Interviewer: The target is ciliary neurotrophic factor from Pleuronectidae: MDFKLWELLRHCVLVYMILELQWRPVVSAPEEHKSCSDLLSTISLSKLLHHEAKDLLKHYITFHGPRSNSSTEDVPDSTVSGVNVSEKLQDVYVKNELFRLHVLKVVQHHSEIFLNKEPVVGPLSRVKDRLLYHSIKVKHLLAGFFPDVPLPSKPALPRLTAGHTYAKKEYGWLVLVRLRDWEEHVLQLLEEMKNMCGQQRLKRLLHTFNSLL

The starting design is a 64-residue minibinder: MAELERRIDEAQDEENRILDAAADILDELDDEDAISAHLAEVYREQRPIRMRLIDLHYELDAAQ

Folding the sequences together gives this model.
Amino acid sequence: MDFKLWELLRHCVLVYMILELQWRPVVSAPEEHKSCSDLLSTISLSKLLHHEAKDLLKHYITFHGPRSNSSTEDVPDSTVSGVNVSEKLQDVYVKNELFRLHVLKVVQHHSEIFLNKEPVVGPLSRVKDRLLYHSIKVKHLLAGFFPDVPLPSKPALPRLTAGHTYAKKEYGWLVLVRLRDWEEHVLQLLEEMKNMCGQQRLKRLLHTFNSLL
Amino acid sequence: MAELERRIDEAQDEENRILDAAADILDELDDEDAISAHLAEVYREQRPIRMRLIDLHYELDAAQ
């Protein structure tokens, strides 16, 4: 009687500890400690990038005036696509690069038409450079959390049709608005990924409990 | 290859410390002009480290 009851009681204690933590199942690996540290620094970088995107949009509107959504260019939407976290991270890797390529077009327009002395140039350079580093960080997250998931191919260069200064201002506005919203959604995904690191702590507690006897 | 990975780890640790400190300060700022000035200062501090990291990662990718 007592032997089977003791086994049942130990299973109930394990279930109780899991329910107390309210975390969902995530398989942890030993190298995940470094991956969780990388996640936290990527969140910090994404916070800076989101604020940099907001700051850039503010300076852009101040210098060029408010714009309407009249651009005919194919600018990426701000939605993170994917069924699961790994697919969402793949989408983040690809779409960050696509937004970076569009930002490079905005940089080109400002150098050719608006001269490089504008108050937009500083904020624009910060976002341009931060997007590249953000892509490197996301690559490392994919490799750390999902080593069997392939790195997606880089997107094609954007093809733009607008030739007039007015249309280039409308295009730039649309890029920066969607970038701001995109980086907000990317940050939300990264914050949600912190739950995977909470499961690592639960796994360590269960390992310690099992090693008692 | 091991030397490239070590240099990347060192530069990454330095960058991560700056990122974390900058994000903590940013969470406490409400004034838009203060936020903008903070972003510009962080960018200047990080730029040489970020350029080094970009170069090191391209070298590592080429070696693989």

How does it sit on the target?

Designer: Every structure and binding effect here is computed, not measured. The binder lays two helices against a helical face of the target. On the first, Leu19, Ala22 and Leu26 cover the target's Leu45 and Leu48. On the second, Leu39 meets the target's His51, Glu52 and Asp55, Arg50 and Leu53 rest on its Tyr133, and His57 touches its Ile136 and His140.

Interviewer: Does A22L with I54M strengthen the binder's hold on the target?

Designer: No, predicted binding gets far weaker. In the start, Ala22 touches the target's Leu48 and Ile54 its Leu132, but the variant has no reliable pose. A leucine may crowd a space that suits alanine, though either substitution could be responsible. The start remains the running best.

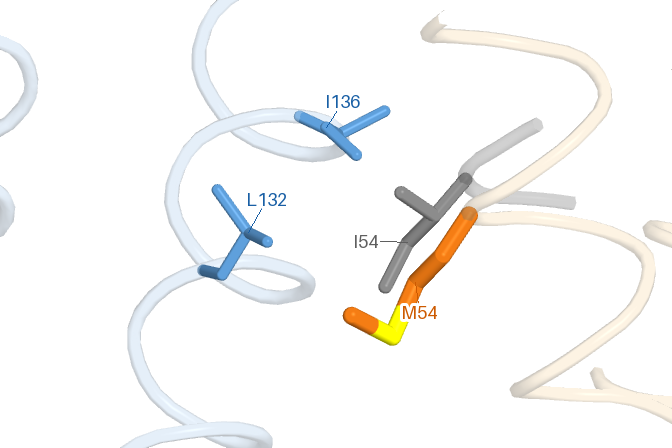
I54M beside the target's Leu132 and Ile136, with the old side chain gray, the new one orange and target residues blue. The close-ups each come from a single predicted structure, whose polar contacts are dashed; the description keeps to bonds found in a majority of the models.

Interviewer: Say what H57K does to the interaction.

Designer: It is predicted to loosen it, so histidine stays. His57 lies against the target's Ile136 and His140 and hydrogen-bonds to the latter, while lysine finds no lasting partner. The salt bridge from binder Asp9 to target Lys34 also goes. A flexible, charged chain probably covers this patch less well than a ring.

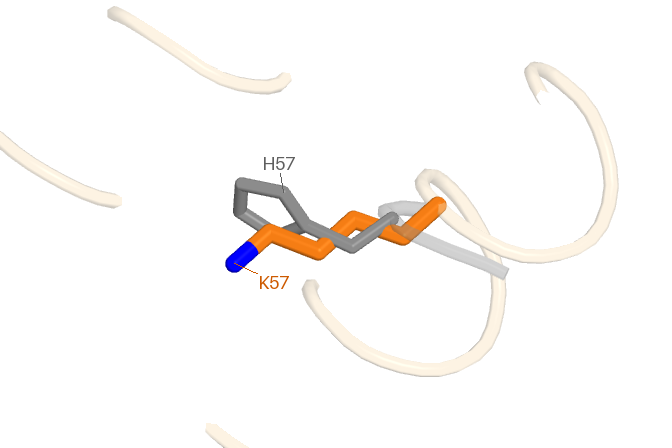
H57K, with the earlier binder laid onto the variant's pose.

Interviewer: Does L39F improve complementarity at the interface?

Designer: No, modelled binding worsens greatly, and the substitution is dropped. Leu39 fits against the target's His51, Glu52 and Asp55, whereas with phenylalanine the binder cannot be placed with confidence. The larger, rigid ring may not fit there.

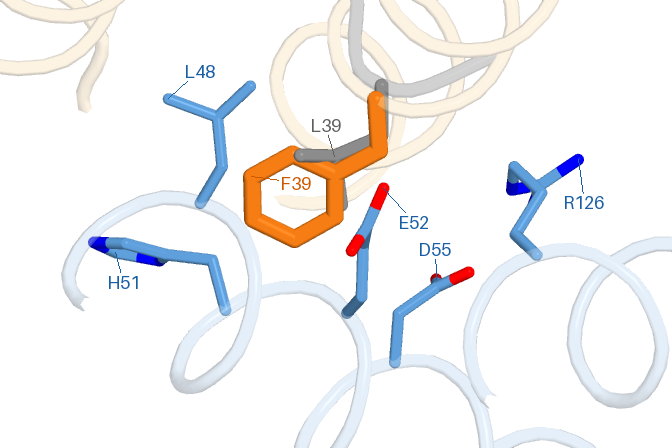
L39F laid onto the earlier design's pose, among the target's Leu48, His51, Glu52, Asp55 and Arg126.

Interviewer: Might D27Q with A40Q make this a weaker binder?

Designer: Yes, far weaker by prediction, so neither is kept. Gln27 gives up the aspartate's salt bridge to the target's Lys47, while Gln40 leans on the target's Arg126, which alanine only grazes. The binder shifts, and its Ala22 and Ala23 lose their packing. The lost charge, the added bulk or both could be the cause.

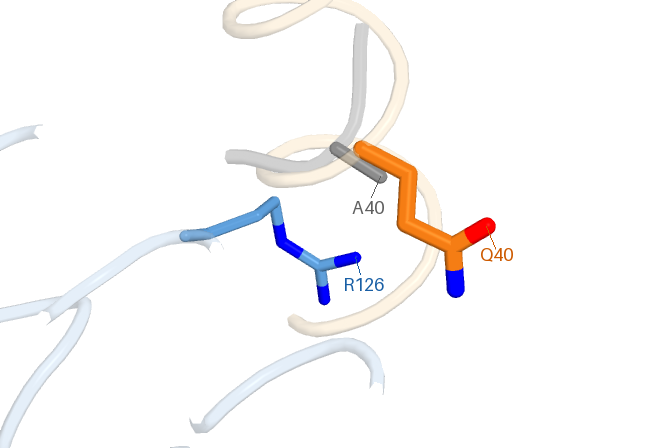
A40Q next to the target's Arg126.

Interviewer: Does L39D strengthen the hold?

Designer: No, computed binding stays roughly where it was. Aspartate loses leucine's packing against the target's His51 and Asp55 and sits against the like-charged Glu52. However, it gains a backbone hydrogen bond with target Arg130, and binder Glu15 forms a salt bridge to target Lys137. The gains may offset the losses. Leu39 stays.

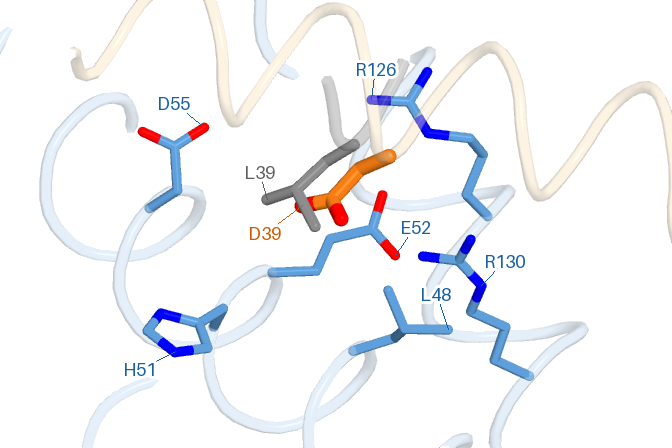
L39D among the target's Leu48, His51, Glu52, Asp55, Arg126 and Arg130.

Interviewer: What does N16G do to the interaction?

Designer: It tightens the predicted interaction, and this variant becomes the running best. Asn16, on the first helix, hydrogen-bonds to the target's Ser41 and Lys137, while glycine makes no stable contact. The pose shifts, with binder Gln12 now bonding to target Asp38 and Lys137, and binder Leu19 reaching target Ser44, although some nearby packing is lost. Glycine usually costs helix stability, but removing the side chain may let this helix settle more favorably.

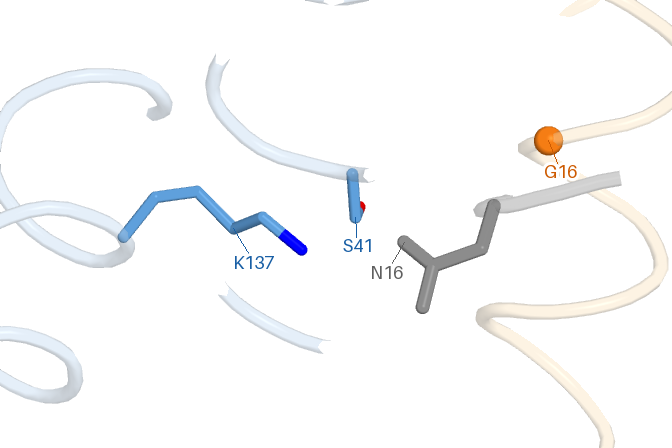
N16G near the target's Ser41 and Lys137.

Interviewer: Does H57Y improve the fit?

Designer: Yes, modelled binding improves, and Tyr57 joins Gly16 in the running best. Tyrosine keeps the packing against the target's Ile136 and His140, and hydrogen-bonds to Lys137 instead of His140. It plausibly preserves the flat contact surface while reaching farther with its hydroxyl.

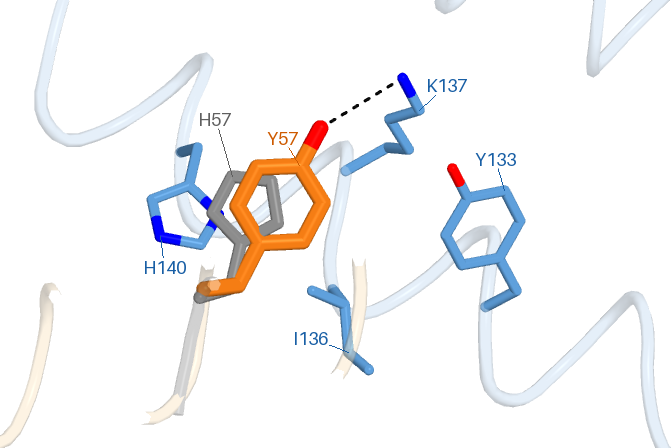
H57Y with the target's Tyr133, Ile136, Lys137 and His140.

Interviewer: Can you tell me whether D27E with R50V makes a weaker binder?

Designer: Yes, it is expected to be weaker, and both are set aside. In the running best, Asp27 hydrogen-bonds to the target's His51, but the longer glutamate holds no contact. Val50 still touches target Tyr133 and removes a positive charge near target Arg130. Elsewhere, salt bridges to the target's Lys58 and Lys137 break, though another forms to Lys58. Neither substitution can be blamed alone.

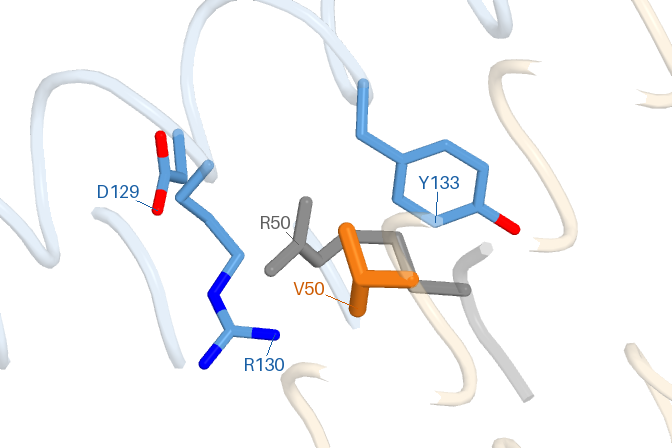
R50V facing the target's Asp129, Arg130 and Tyr133.

Interviewer: Does R50M strengthen the binder's grip?

Designer: No, predicted binding is about the same, so Arg50 stays. Methionine keeps the contact with the target's Tyr133 and lies along its Arg130 without arginine's like charge. That looks favorable, but binder Glu15 loses its salt bridge to target Lys137, among other rearrangements, and the effects may cancel.

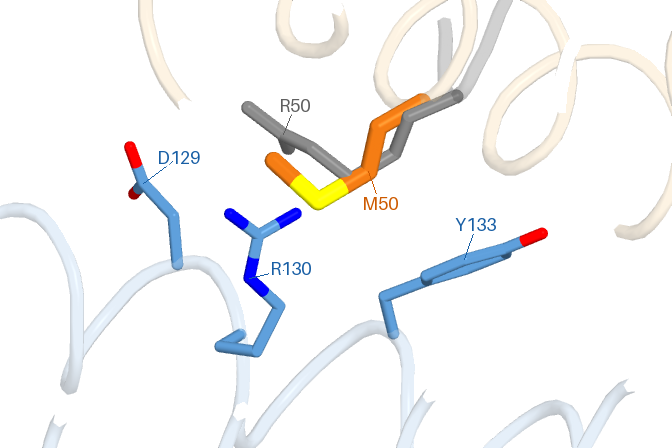
R50M beside the target's Asp129, Arg130 and Tyr133.

Interviewer: Say what E15Y does to the interaction.

Designer: It loosens the modelled interaction greatly and is not kept. Glu15 packs against and hydrogen-bonds to the target's Tyr133, and pairs with its Lys137. Tyrosine retains the packing and bonds to target Arg130, but gives up both earlier polar contacts. Leaving Lys137 without that acidic partner may be the main cost.

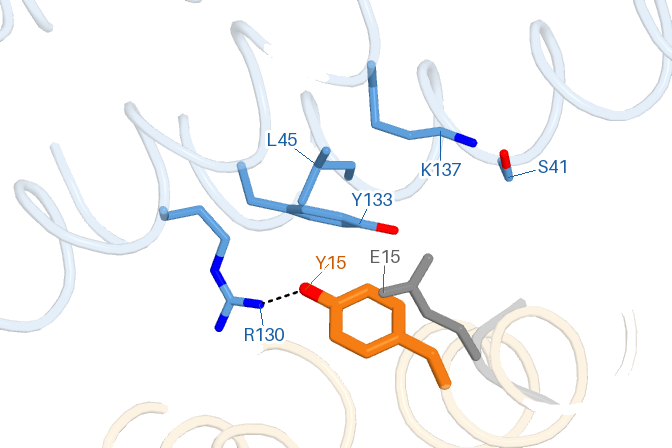
E15Y among the target's Ser41, Leu45, Arg130, Tyr133 and Lys137.

Interviewer: Does D27V with Q46R improve complementarity?

Designer: No, predicted binding is far worse, and the running best stands. Asp27 and Gln46 hydrogen-bond to the target's His51 and Arg130 respectively, while the variant yields no trustworthy pose. Valine's side chain cannot hydrogen-bond, and arginine would bring a positive charge toward Arg130. Either could hurt.

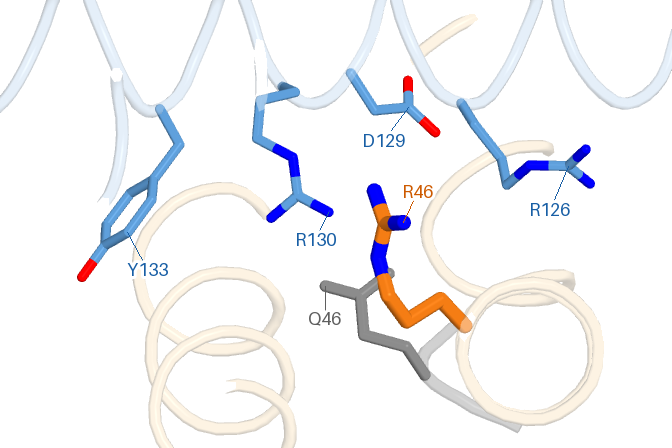
Q46R with the target's Arg126, Asp129, Arg130 and Tyr133.

Interviewer: I wonder whether Y57Q makes this a weaker binder.

Designer: Yes, a far weaker one in the prediction, so Tyr57 stays. Glutamine keeps none of tyrosine's contacts with the target's Ile136, Lys137 and His140. The binder moves, and its Asp9, Gln12 and Glu15 lose polar contacts. Together with the lysine result, this suggests that a ring at position 57 anchors this end of the interface.

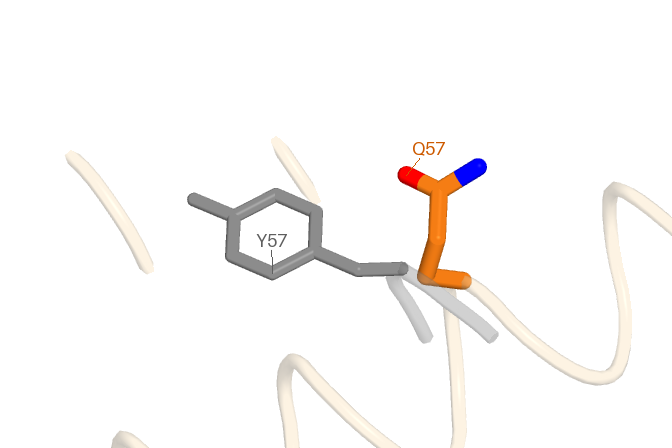
Y57Q, with the earlier binder laid onto the variant's pose.

Interviewer: Does Q12N strengthen the hold?

Designer: No, expected binding barely changes, and Gln12 remains. Asparagine keeps the hydrogen bond to the target's Asp38 and adds bonds to its Ser41 and Lys137, while binder Asp9 loses its salt bridge to target Lys34. Extra hydrogen bonds need not help, perhaps because they replace bonds to water.

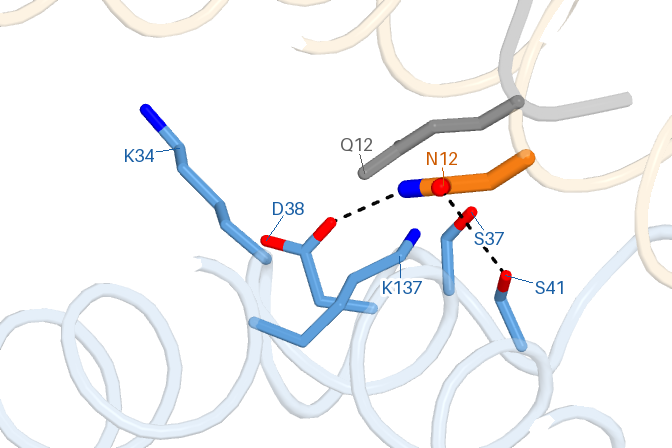
Q12N near the target's Lys34, Ser37, Asp38, Ser41 and Lys137.

Interviewer: What do A23L and R50Q together do to the interaction?

Designer: They are predicted to tighten it, and both enter the running best. Ala23 touches the target's Lys47, and the larger leucine covers Ser44 as well. Gln50 stays against target Tyr133 and hydrogen-bonds to target Arg130, where arginine presents a like charge. Fuller packing and relief of repulsion are both plausible, but their shares cannot be separated.

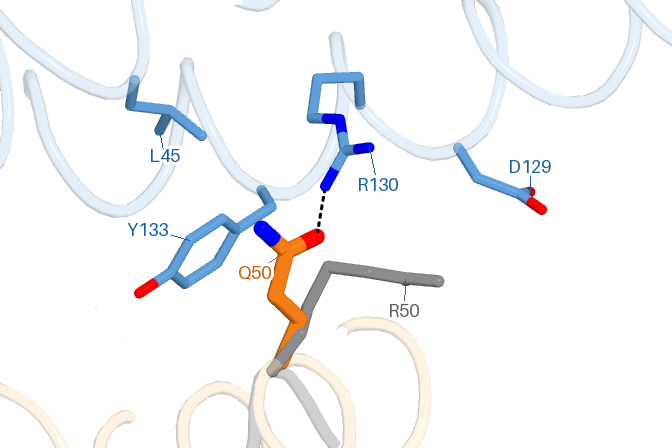
R50Q with the target's Leu45, Asp129, Arg130 and Tyr133.

Interviewer: Do Q12E, E15Y and Q50M together improve complementarity?

Designer: Yes, computed binding improves, and all three are carried forward. Position 12 trades hydrogen bonds to the target's Asp38 and Ser41 for one to its Tyr133 and a salt bridge with its Lys137. Tyr15 loses glutamate's hydrogen bond to Tyr133 but still lies against it, adding contact with target Leu45 and a bond to target Arg130. Met50 exchanges glutamine's bond to Arg130 for packing across the target's Asp129, Arg130 and Tyr133.

E15Y alone fares far worse in the earlier background, so context matters. Glu12 may now supply the acid that Lys137 favors, although no variant isolates that effect.

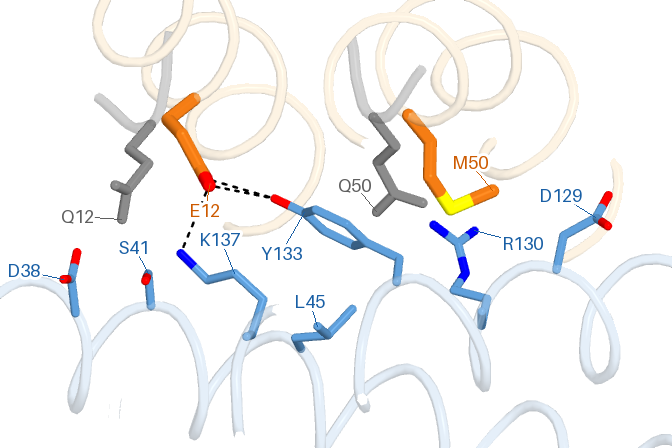
Q50M and Q12E among the target's Asp38, Ser41, Leu45, Asp129, Arg130, Tyr133 and Lys137.

Interviewer: Which design is best overall?

Designer: That last variant, which carries Q12E, E15Y, N16G, A23L, R50M and H57Y relative to the start. It is predicted to bind far better than the start, with a confidently modelled interface.

Its sequence is: MAELERRIDEAEDEYGRILDAALDILDELDDEDAISAHLAEVYREQRPIMMRLIDLYYELDAAQ

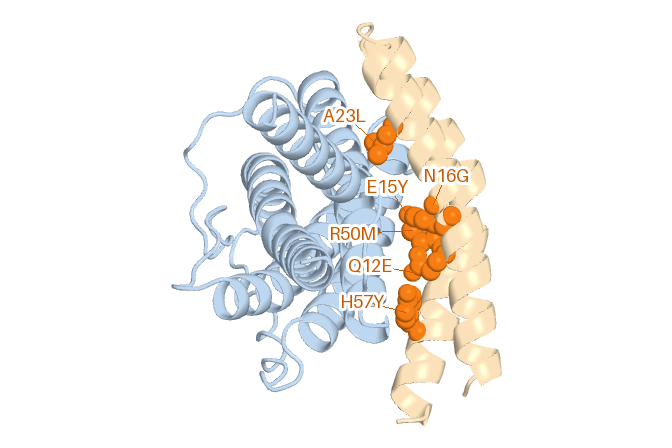
The whole final complex, with the target pale blue, the binder pale orange and side chains that differ from the start as orange spheres.

Interviewer: What does this target want from a binder?

Designer: The predictions favor a ring at binder position 57, with tyrosine the best of those tried, against the target's Ile136 and His140. They also favor glycine over asparagine at 16. Single substitutions support both preferences.

Evidence from combinations favors leucine at 23 against the target's Ser44 and Lys47, and tyrosine at 15 accompanied by an acid at 12 for target Lys137. Methionine or glutamine at 50 fits beside target Arg130, though methionine alone brings no clear gain.

In the best model, the binder's Leu19, Leu26, Leu39, Leu53 and Ile54 provide much of the remaining packing. Its Tyr43 and Arg47 engage target Asp129, its Gln46 bonds to target Arg130, and its Asp61 pairs with target Lys139.

The predictions argue against lysine or glutamine at 57, phenylalanine at 39, and tyrosine at 15 on its own. More bulk at 22 or 40, methionine at 54, arginine at 46, valine at 50 and replacing Asp27 also call for caution, though each appears only in a pair of substitutions.